# A nanobody against a surface-adhesin protein E-like domain

A phenylalanine ends the target sequence, offering an aromatic ring just beyond a helix that carries both nonpolar and charged side chains. The target is a surface-adhesin protein E-like domain-containing protein from a Betaproteobacteria bacterium, and the binder is a nanobody. All structures and outcomes here are computed predictions, with no binding measured.

Target sequence: MKHLMTTILCAFTAHAWAAWDVLTISADKQVVIYAETATLRREGDFVFTWVIYNRSTAAPDGSLSSKALNQYDCNQYQARSWEQSFFDAPMATGNRLPGRGRNVCEASDSLETGTQARCESPWLPVKRGTTGEDLLRALCVF

Starting nanobody: QVQLVESGGGLVQAGGSLRLSCAASGSISNSILMGWYRQAPGKQRELVAAIIVQTLIKYADSVKGRFTLSRDNAKNTVYLQMNSLKPEDTAVYYCNVLLGGDYWGQGTQVTVSS

Here is the predicted structure of the unmutated complex.
Amino acid sequence: MKHLMTTILCAFTAHAWAAWDVLTISADKQVVIYAETATLRREGDFVFTWVIYNRSTAAPDGSLSSKALNQYDCNQYQARSWEQSFFDAPMATGNRLPGRGRNVCEASDSLETGTQARCESPWLPVKRGTTGEDLLRALCVF
Amino acid sequence: QVQLVESGGGLVQAGGSLRLSCAASGSISNSILMGWYRQAPGKQRELVAAIIVQTLIKYADSVKGRFTLSRDNAKNTVYLQMNSLKPEDTAVYYCNVLLGGDYWGQGTQVTVSS
């Protein structure tokens, strides 16, 4: 069901795709970042949300999009991904590619069902003056 | 390259109402955050209300039920309706927008007399 939007309107529950809001666009305009704000949760100093990174041109691994469950540390200004998947079509559609890159967590399913202890993705600092900082600041207001 | 101009502040008696407006010089409909902060003398700037990621509205606990945040994208304007004002609401109120940069207005004074 999820992300079978191309199979049409049969899925109507009009709410499904309206759940992906544009958060920000990279400086070179090659990546648009979307969030599923219905999944946004605050737990202490942390904010969790599902995001899609949607590329205008394929990355070197052939991916056109990726989807991640991101965790933002509002106190230390750092972030990590609990789960990240890569896809050969926009908006996390098409074929899922093998996990690639740094910071990929192969945790079991989403934080909606619980935090996974086996995610080994390191915390990465959020650089000042970047769209990542703007996104973190906005989410951490929540 | 967005300029923000606040208006609507002033002196009001406790229990009264004010409506703050923040007019932007360009479109803010795609902003990641738009809202209001306030700073009272001797205190840190604190969030009052914000629209986050275009859809979520967060209010400070001290203003829930009394303040209402809204926007008019066609006018590039964000509003803060403040009802049941208390002396503790006395502060300079700042409009803030995150849209490829961090933009702030000059601030507008709100003074609530007892």
């Amino acid at each position: 069901m999820k992300h079978l939007m191309t199979t049409i309107l049969c899925a109507f529950t009009a709410h499904a795709w309206a759940a992906w809001d544009v958060l920000t666009i990279s400086a070179d305009k090659q990546v648009v970042i979307y969030a599923e704000t219905a999944t946004l949760r605050r737990e202490g100093d942390f904010v969790f949300t599902w995001v899609i990174y949607n590329r205008s041109t394929a990355a070197p691994d052939g991916s056109l999009s990726s989807k991640a469950l991101n965790q933002y540390d509002c106190n230390q200004y750092q972030a990590r991904s609990w789960e990240q998947s890569f896809f050969d079509a926009p908006m996390a559609t098409g074929n899922r590619l093998p996990g690639r890159g740094r910071n990929v967590c192969e945790a079991s399913d989403s934080l909606e069902t619980g935090t996974q202890a086996r995610c080994e993705s390191p915390w990465l600092p959020v650089k000042r003056g970047t769209t990542g900082e703007d996104l973190l600041r906005a989410l951490c207001v929540f | 390259q967005v300029q923000l101009v606040e208006s609507g502040g002033g002196l009001v008696q406790a229990g009264g109402s004010l409506r703050l407006s923040c007019a932007a010089s360009g479109s803010i409909s795609n902003s990641i955050l738009m809202g209001w902060y306030r700073q009272a003398p001797g205190k840190q700037r604190e969030l009052v209300a914000a629209i986050i990621v275009q859809t979520l509205i967060k209010y400070a606990d001290s203003v829930k039920g009394r303040f209402t945040l809204s926007r008019d994208n066609a006018k590039n304007t964000v509003y803060l309706q403040m009802n049941s004002l208390k002396p503790e609401d006395t502060a300079v109120y700042y409009c803030n927008v995150l849209l490829g940069g961090d933009y702030w207005g000059q601030g507008t004074q709100v003074t609530v007399s007892s």

Numbering runs sequentially along each chain, with no antibody scheme, and residues belong to the nanobody unless marked as the target's. The site comprises the target's helix from Asp134 to Val141, its terminal Phe142, its strand around Leu23 and its loop residue Thr37. Each variant is built on the incumbent, the best design so far.

## The strand and the helix face

Ile32 in CDR1 rests against target Thr24, Asp134, Leu135 and Ala138. In CDR2, Val53 meets target Leu23 and Thr37, while Lys58 grazes target Val141 and Phe142. Do Ile32→Pro, Val53→Ser and Lys58→Leu make the nanobody stickier?

No, it is predicted to be less sticky, and the starting design stays. The variant has no reliable placement on the target. Proline may constrain CDR1, and serine offers less nonpolar surface to target Leu23, but the edits cannot be judged separately.

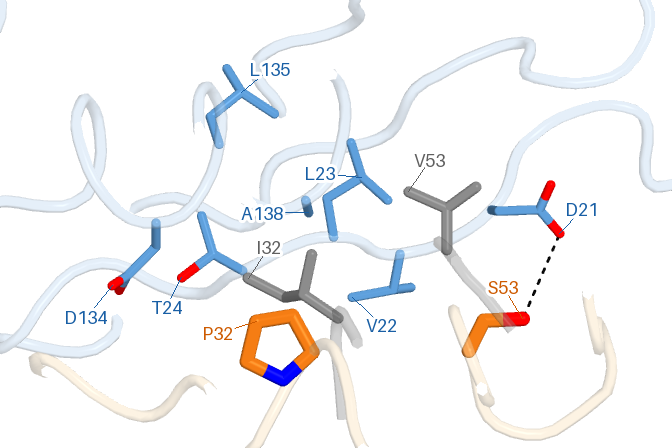
Ile32→Pro and Val53→Ser, with old side chains gray, new ones orange, and target residues including Leu23, Thr24 and Leu135 blue. Each close-up shows one of several predicted models, with close polar atoms joined by dashes; the description keeps to bonds found in a majority of the models.

Val53 touches target Leu23 and Thr37, and Leu56 touches target Thr37 and Phe142. In CDR3, Leu99 has no steady contact, and Asp102 forms a salt bridge with target Arg137. Which binds more strongly, the incumbent or a variant with Val53→Phe, Leu56→Ile, Leu99→Glu and Asp102→Glu?

The variant is predicted to be stronger and becomes the incumbent. Phe53 reaches target Leu23, Leu135, Ala138, Leu139 and Phe142, and Ile56 keeps the old leucine's partners. Glu99 grazes target Asp134, while Glu102 both pairs with target Arg137 and lies against it. Ile32 loses target Leu135, and framework Leu47 loses target Val141. A ring bridging the nonpolar surfaces of strand and helix is a plausible source of the gain, though no edit is isolated.

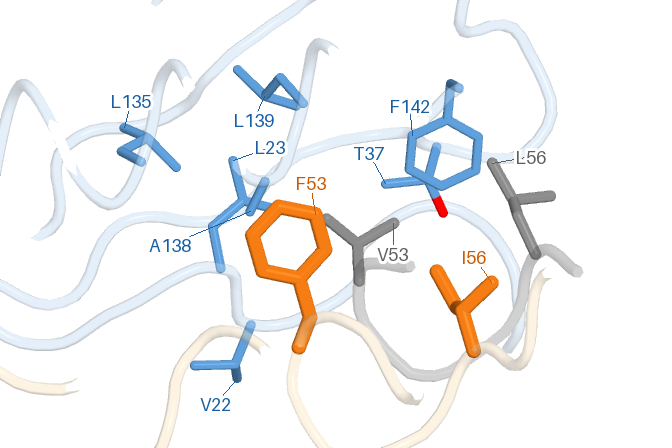
Val53→Phe and Leu56→Ile with target Leu23, Thr37, Leu135, Leu139 and Phe142.

## The helix and its charges

Glu102 lies against target Arg137 and forms a salt bridge with it. If the incumbent acquires Glu102→Arg, which way does binding move?

Downward, the prediction says, so Glu102 stays. Arg102 puts a positive charge close to target Arg137, and Leu33 loses its contact with target Ala138. Turning an attraction into a repulsion is the likely cost.

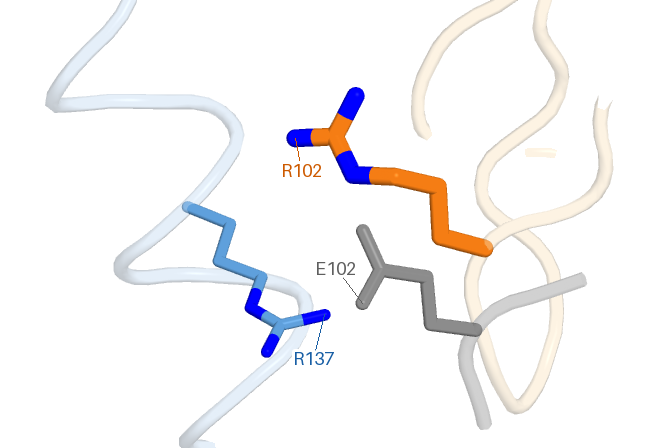
Glu102→Arg beside target Arg137.

Ser29 has no steady partner, Ile32 rests on target Asp134, and Glu99 brushes that same aspartate. Do Ser29→Phe, Ile32→Ala and Glu99→Leu make the binder stickier?

No, it is predicted to be about equally sticky, and the incumbent stands. Phe29 finds no lasting contact, Ala32 and Leu99 meet the aspartate much as their predecessors do, and Leu33 gains target Val141. These positions may be fairly tolerant, although opposing effects could also cancel.

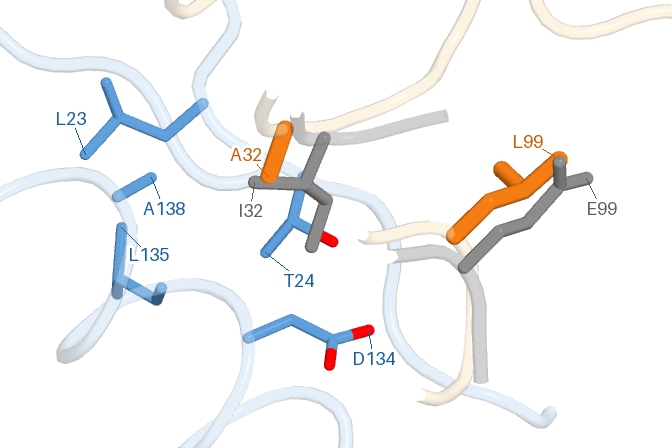
Ile32→Ala and Glu99→Leu with target Asp134, Leu135 and Ala138.

Leu33 sits against target Ala138. Ranking Leu33→Ile against the incumbent, which binds more strongly?

The incumbent does, by prediction, and Leu33 is retained. Ile33 touches both target Ala138 and Val141, but Lys58 loses that valine, and the backbones of Gly100 and Gly101 lose their hydrogen bonds to target Asp134. Isoleucine branches closer to the backbone than leucine, which may change how the helix sits against CDR3. A contact gained locally can come with losses elsewhere.

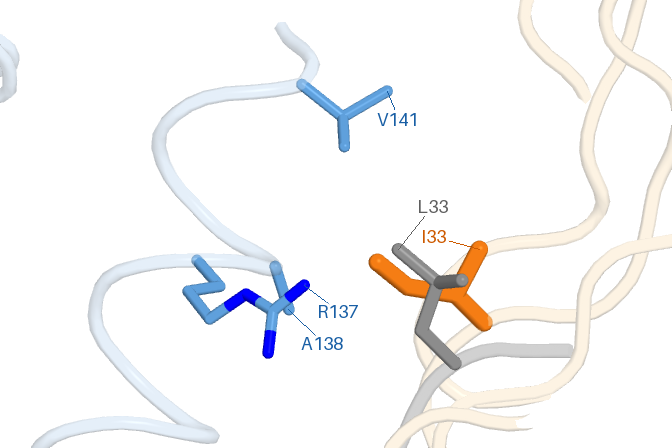
Leu33→Ile with target Arg137, Ala138 and Val141.

Ile32 contacts target Asp134, and Leu33 contacts target Ala138. Were the incumbent to take on Ile32→Ala and Leu33→Gly, where would binding go?

Sharply downward, as modelled, and both edits are dropped. No dependable complex emerges. Since Ala32 appears earlier in a variant with no net penalty, suspicion falls on Gly33, which removes a nonpolar side chain and loosens the backbone.

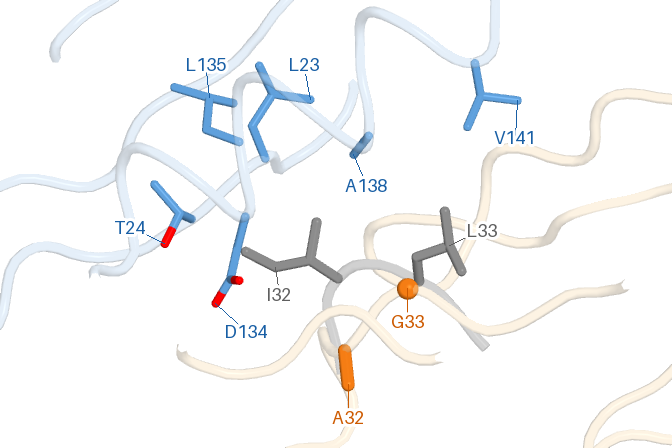
Ile32→Ala and Leu33→Gly with target Asp134, Ala138 and Val141.

Asn30 makes no steady contact, and Ile32 still leans on target Asp134. Do Asn30→Gly and Ile32→Ala make the nanobody stickier?

Yes, it is predicted to be stickier, and both edits carry forward. Gly30 has no steady partner, and Ala32 keeps the aspartate. The gains lie elsewhere: Leu33 reaches target Val141, Thr55 hydrogen-bonds to target Asp21, and Ile56 settles against that same residue. A smaller, more flexible CDR1 may let CDR2 seat better, though neither edit is tested alone.

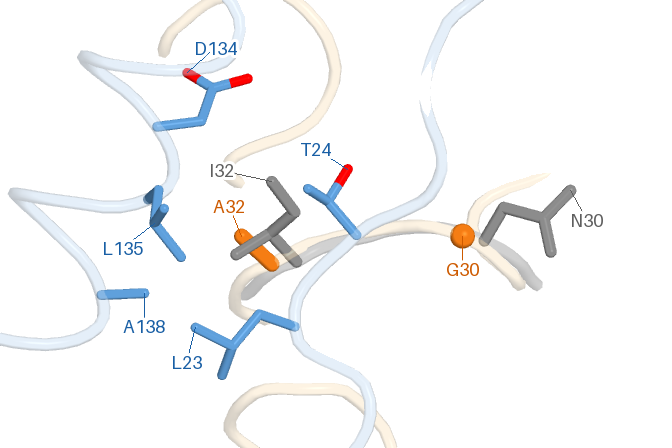
Ile32→Ala and Asn30→Gly with target Thr24, Asp134 and Leu135.

## The nonpolar patch around the target's last residues

Phe53 lies among target Leu23, Leu135, Ala138 and Leu139, while Ile56 touches target Asp21, Thr37 and Phe142. Which binds more strongly, the incumbent or a variant with Phe53→Tyr and Ile56→Leu?

The incumbent is predicted to be far stronger and remains. The variant cannot be placed with confidence. Leu56 is compatible with binding in the starting model, so tyrosine is the likelier problem: its hydroxyl would enter a leucine-lined patch with little to offer as a hydrogen-bond partner.

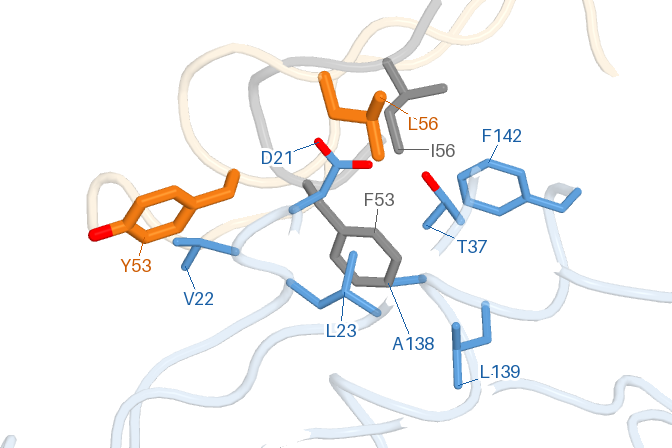
Phe53→Tyr and Ile56→Leu with target Leu23, Thr37, Leu139 and Phe142.

Ile52 in CDR2 touches target Ala138, Val141 and Phe142. If the incumbent acquires Ile52→Phe, in which direction does binding move?

Upward, according to the prediction, and Phe52 joins the incumbent. It keeps the same partners, while Phe53 regains contact with target Phe142. Thr55 loses its hydrogen bond to target Asp21, Lys58 leaves target Val141, and Leu98 leaves target Asp134. This lone edit earns the credit, probably because the broad ring covers the nonpolar surface well enough to outweigh those losses.

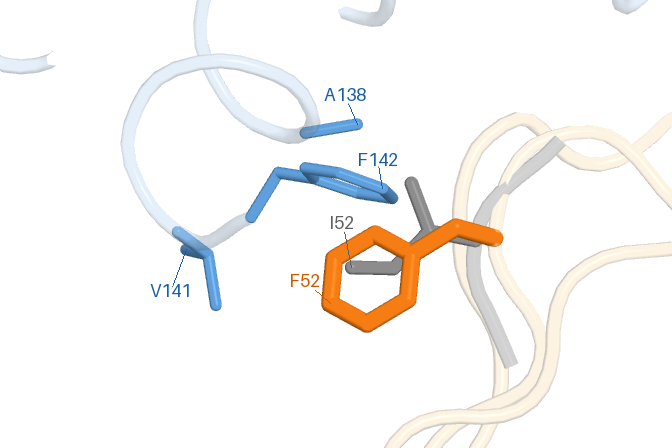
Ile52→Phe with target Ala138, Val141 and Phe142.

Ser31 has no lasting contact, whereas Leu33 rests on target Ala138 and Val141. Do Ser31→Ala and Leu33→Lys make the binder stickier?

No, it is modelled as far less sticky, and neither edit is kept. The nanobody shifts on the target, Ala31 has no steady partner, and Lys33 only skims target Val141. The likely difficulty is that lysine's charge must shed water to occupy a nonpolar spot.

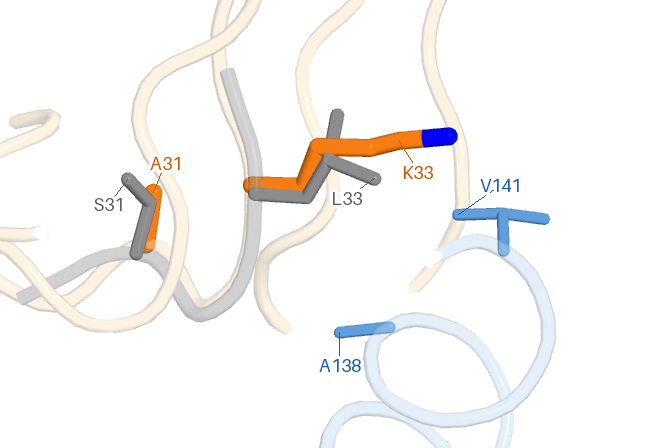
Leu33→Lys and Ser31→Ala with target Ala138 and Val141.

Leu33 and Phe52 share target Ala138 and Val141, Phe52 also meets target Phe142, and Glu99 grazes target Asp134. How does a variant with Leu33→Met, Phe52→Leu and Glu99→Ile rank against the incumbent?

The incumbent is predicted to bind much more strongly and holds its place. Each new residue keeps its predecessor's partners, and Lys58 even gains target Val141, so the contacts do not explain the drop.

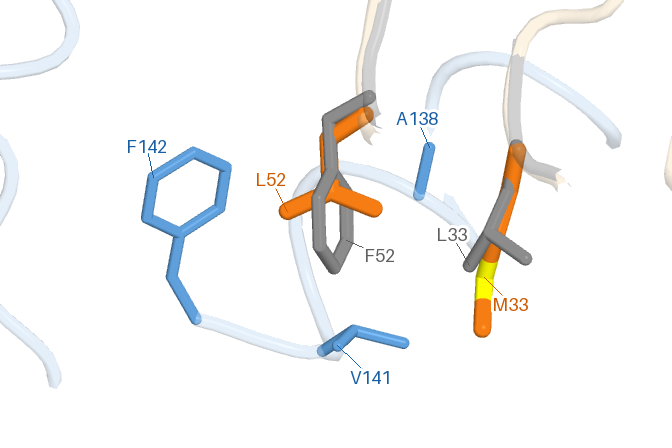
Phe52→Leu and Leu33→Met with target Ala138, Val141 and Phe142.

Phe53 spans target Leu23, Leu135, Ala138, Leu139 and Phe142, and Ile56 adjoins target Asp21, Thr37 and Phe142. Supposing the incumbent gains Phe53→Ile and Ile56→Trp, what happens to binding?

It is expected to fall steeply, so the incumbent is unchanged. No trustworthy bound arrangement appears. Isoleucine may underfill the ring's space, tryptophan may crowd its neighbours, or both may contribute.

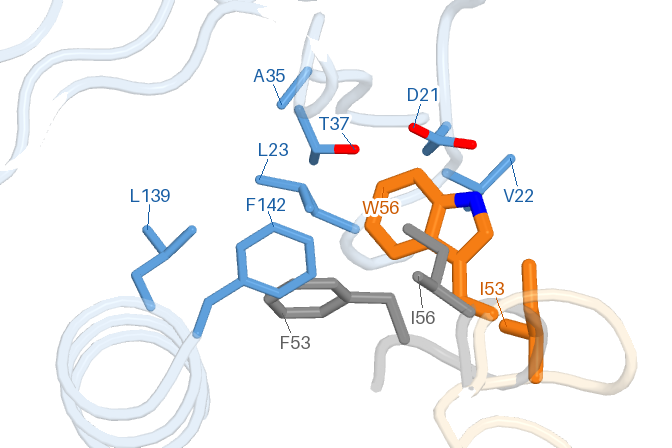
Phe53→Ile and Ile56→Trp, laid onto the earlier design's pose, with target Asp21, Leu23, Thr37 and Phe142.

Leu33 covers target Ala138 and Val141. Does Leu33→Lys by itself make the nanobody stickier?

No, it is predicted to be far less sticky, and leucine stays. The variant finds no reliable seat on the target. Lysine alone is therefore enough for a large computed loss, which supports the inference that this part of the helix needs a nonpolar partner.

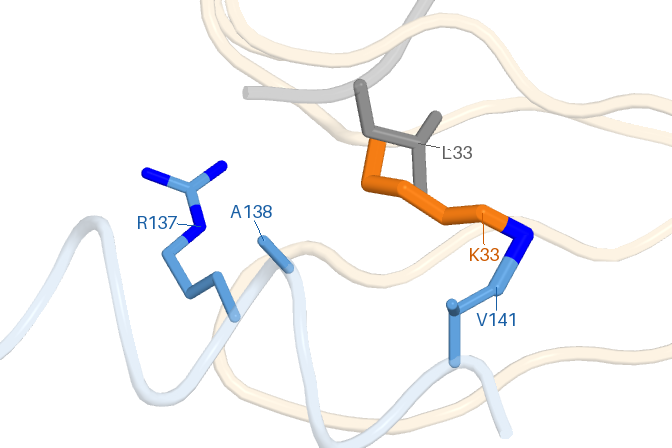
Leu33→Lys with target Arg137, Ala138 and Val141.

## The CDR1 and CDR2 rim

Ser29, Ser31 and Thr55 all lack steady contact with the target. Which binds more strongly, the incumbent or a variant with Ser29→Phe, Ser31→Ala and Thr55→Ser?

The variant appears stronger in the prediction and takes over as incumbent. None of the new side chains has a steady partner. Leu33 loses target Val141, Ile56 loses target Thr37, and Glu102 no longer lies against target Arg137, though their salt bridge survives. These contacts do not explain the gain, and an effect on loop shape is only a guess.

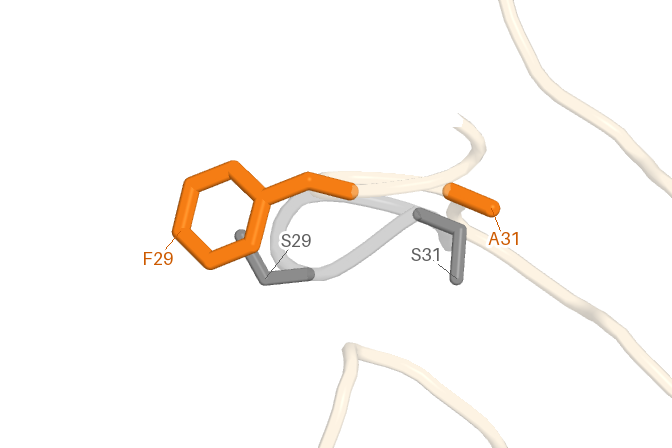
Ser29→Phe and Ser31→Ala, with no target residue near enough to be drawn.

Lys58 lies against target Phe142. If the incumbent picks up Lys58→Glu, which way does binding go?

Downward, as computed, and Lys58 remains. Glu58 still touches the phenylalanine, so lost contact is not the evident cause. A negative charge may be unwelcome near the target's chain end or its Asp21, although no such repulsion is seen directly.

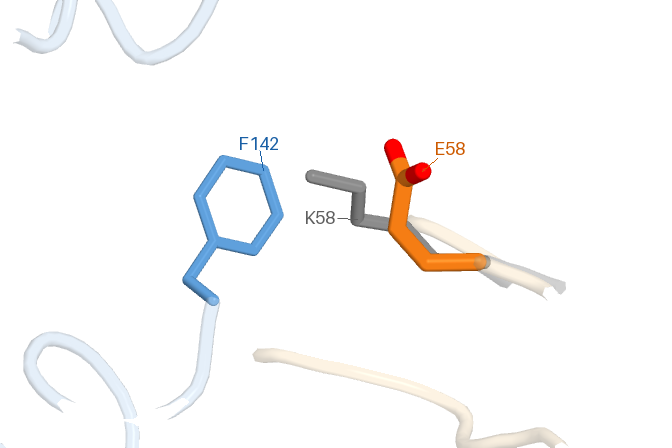
Lys58→Glu beside target Phe142.

## CDR3 and CDR2 along the helix

Leu98 rests on target Arg137 and Ala138, Glu99 brushes target Asp134, and the Gly101 backbone hydrogen-bonds to that aspartate. Do Leu98→Trp, Glu99→Trp and Gly101→Asp make the binder stickier?

No, it is predicted to be much less sticky, and all three edits are discarded. Its position on the target is uncertain. The tryptophans may be too bulky, and Asp101 could distort the loop or repel target Asp134, but their shares of the loss are unknown.

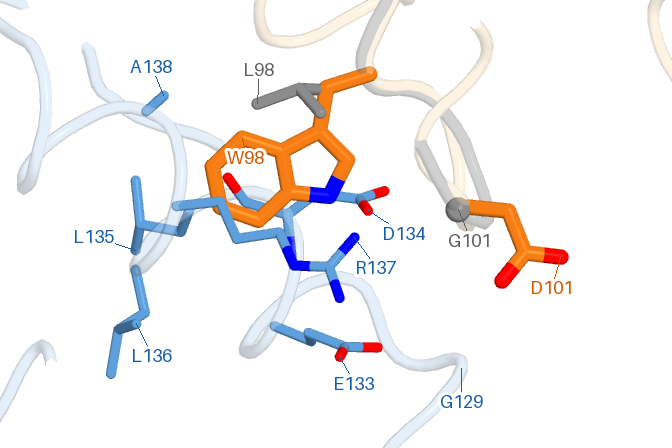
Leu98→Trp and Gly101→Asp, laid onto the earlier design's pose, with target Glu133, Asp134, Arg137 and Ala138.

Phe52 covers target Ala138, Val141 and Phe142, while Gly101 holds target Asp134 through its backbone. Ranking Phe52→His with Gly101→Gln against the incumbent, which binds more strongly?

The incumbent does, by a wide predicted margin, and it stays. The variant yields no convincing complex. Histidine brings polar atoms to a nonpolar surface, and glutamine may resist a backbone shape that glycine adopts easily. Either could be responsible.

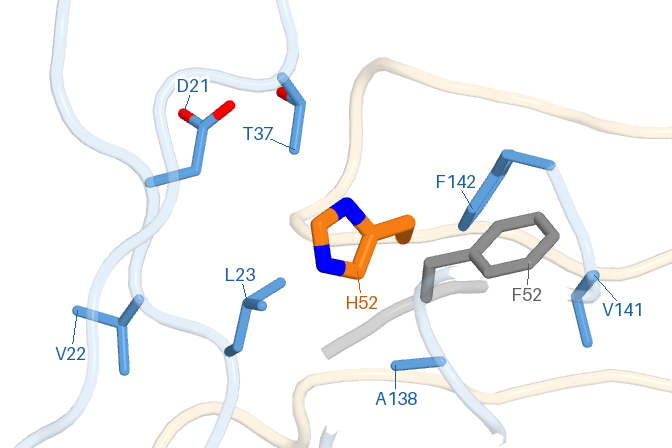
Phe52→His with target Ala138, Val141 and Phe142.

## The whole interface

The best design overall is the incumbent formed by Ser29→Phe, Ser31→Ala and Thr55→Ser. It also inherits Asn30→Gly, Ile32→Ala, Ile52→Phe, Val53→Phe, Leu56→Ile, Leu99→Glu and Asp102→Glu. It is predicted to bind far better than the start, with a confidently modelled interface.

Final nanobody: QVQLVESGGGLVQAGGSLRLSCAASGSIFGAALMGWYRQAPGKQRELVAAIFFQSIIKYADSVKGRFTLSRDNAKNTVYLQMNSLKPEDTAVYYCNVLEGGEYWGQGTQVTVSS

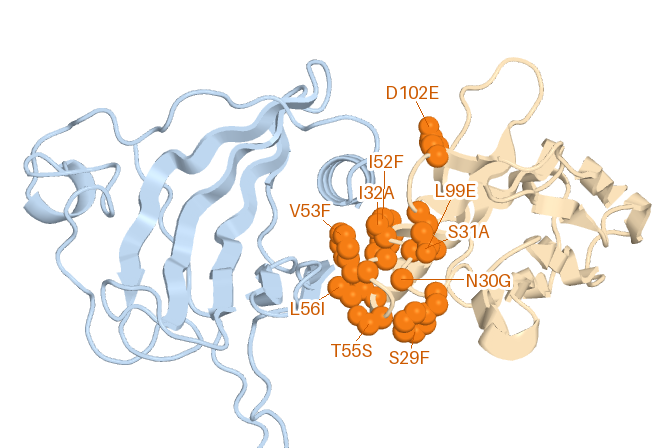
The final complex, with the target pale blue, the binder pale orange, and side chains that differ from the start as orange spheres.

The predictions favor a nonpolar core, with Phe52 over target Ala138, Val141 and Phe142, Phe53 between the target's strand and helix, and Leu33 against target Ala138. Of the gains, only that of Phe52 is isolated. Ile56 and Lys58 flank target Phe142, and a small Ala32 suffices beside target Asp134. In CDR3, they favor Leu98 against the helix, Gly100 and Gly101 offering their backbones to target Asp134, and an acidic residue at 102 for target Arg137.

Single edits argue against lysine or isoleucine at binder position 33, glutamate at 58 and arginine at 102. Less certainly, combined edits argue against glycine at 33, smaller or more polar replacements for Phe52 and Phe53, tryptophan at 56 or 98, and adding a side chain at 101.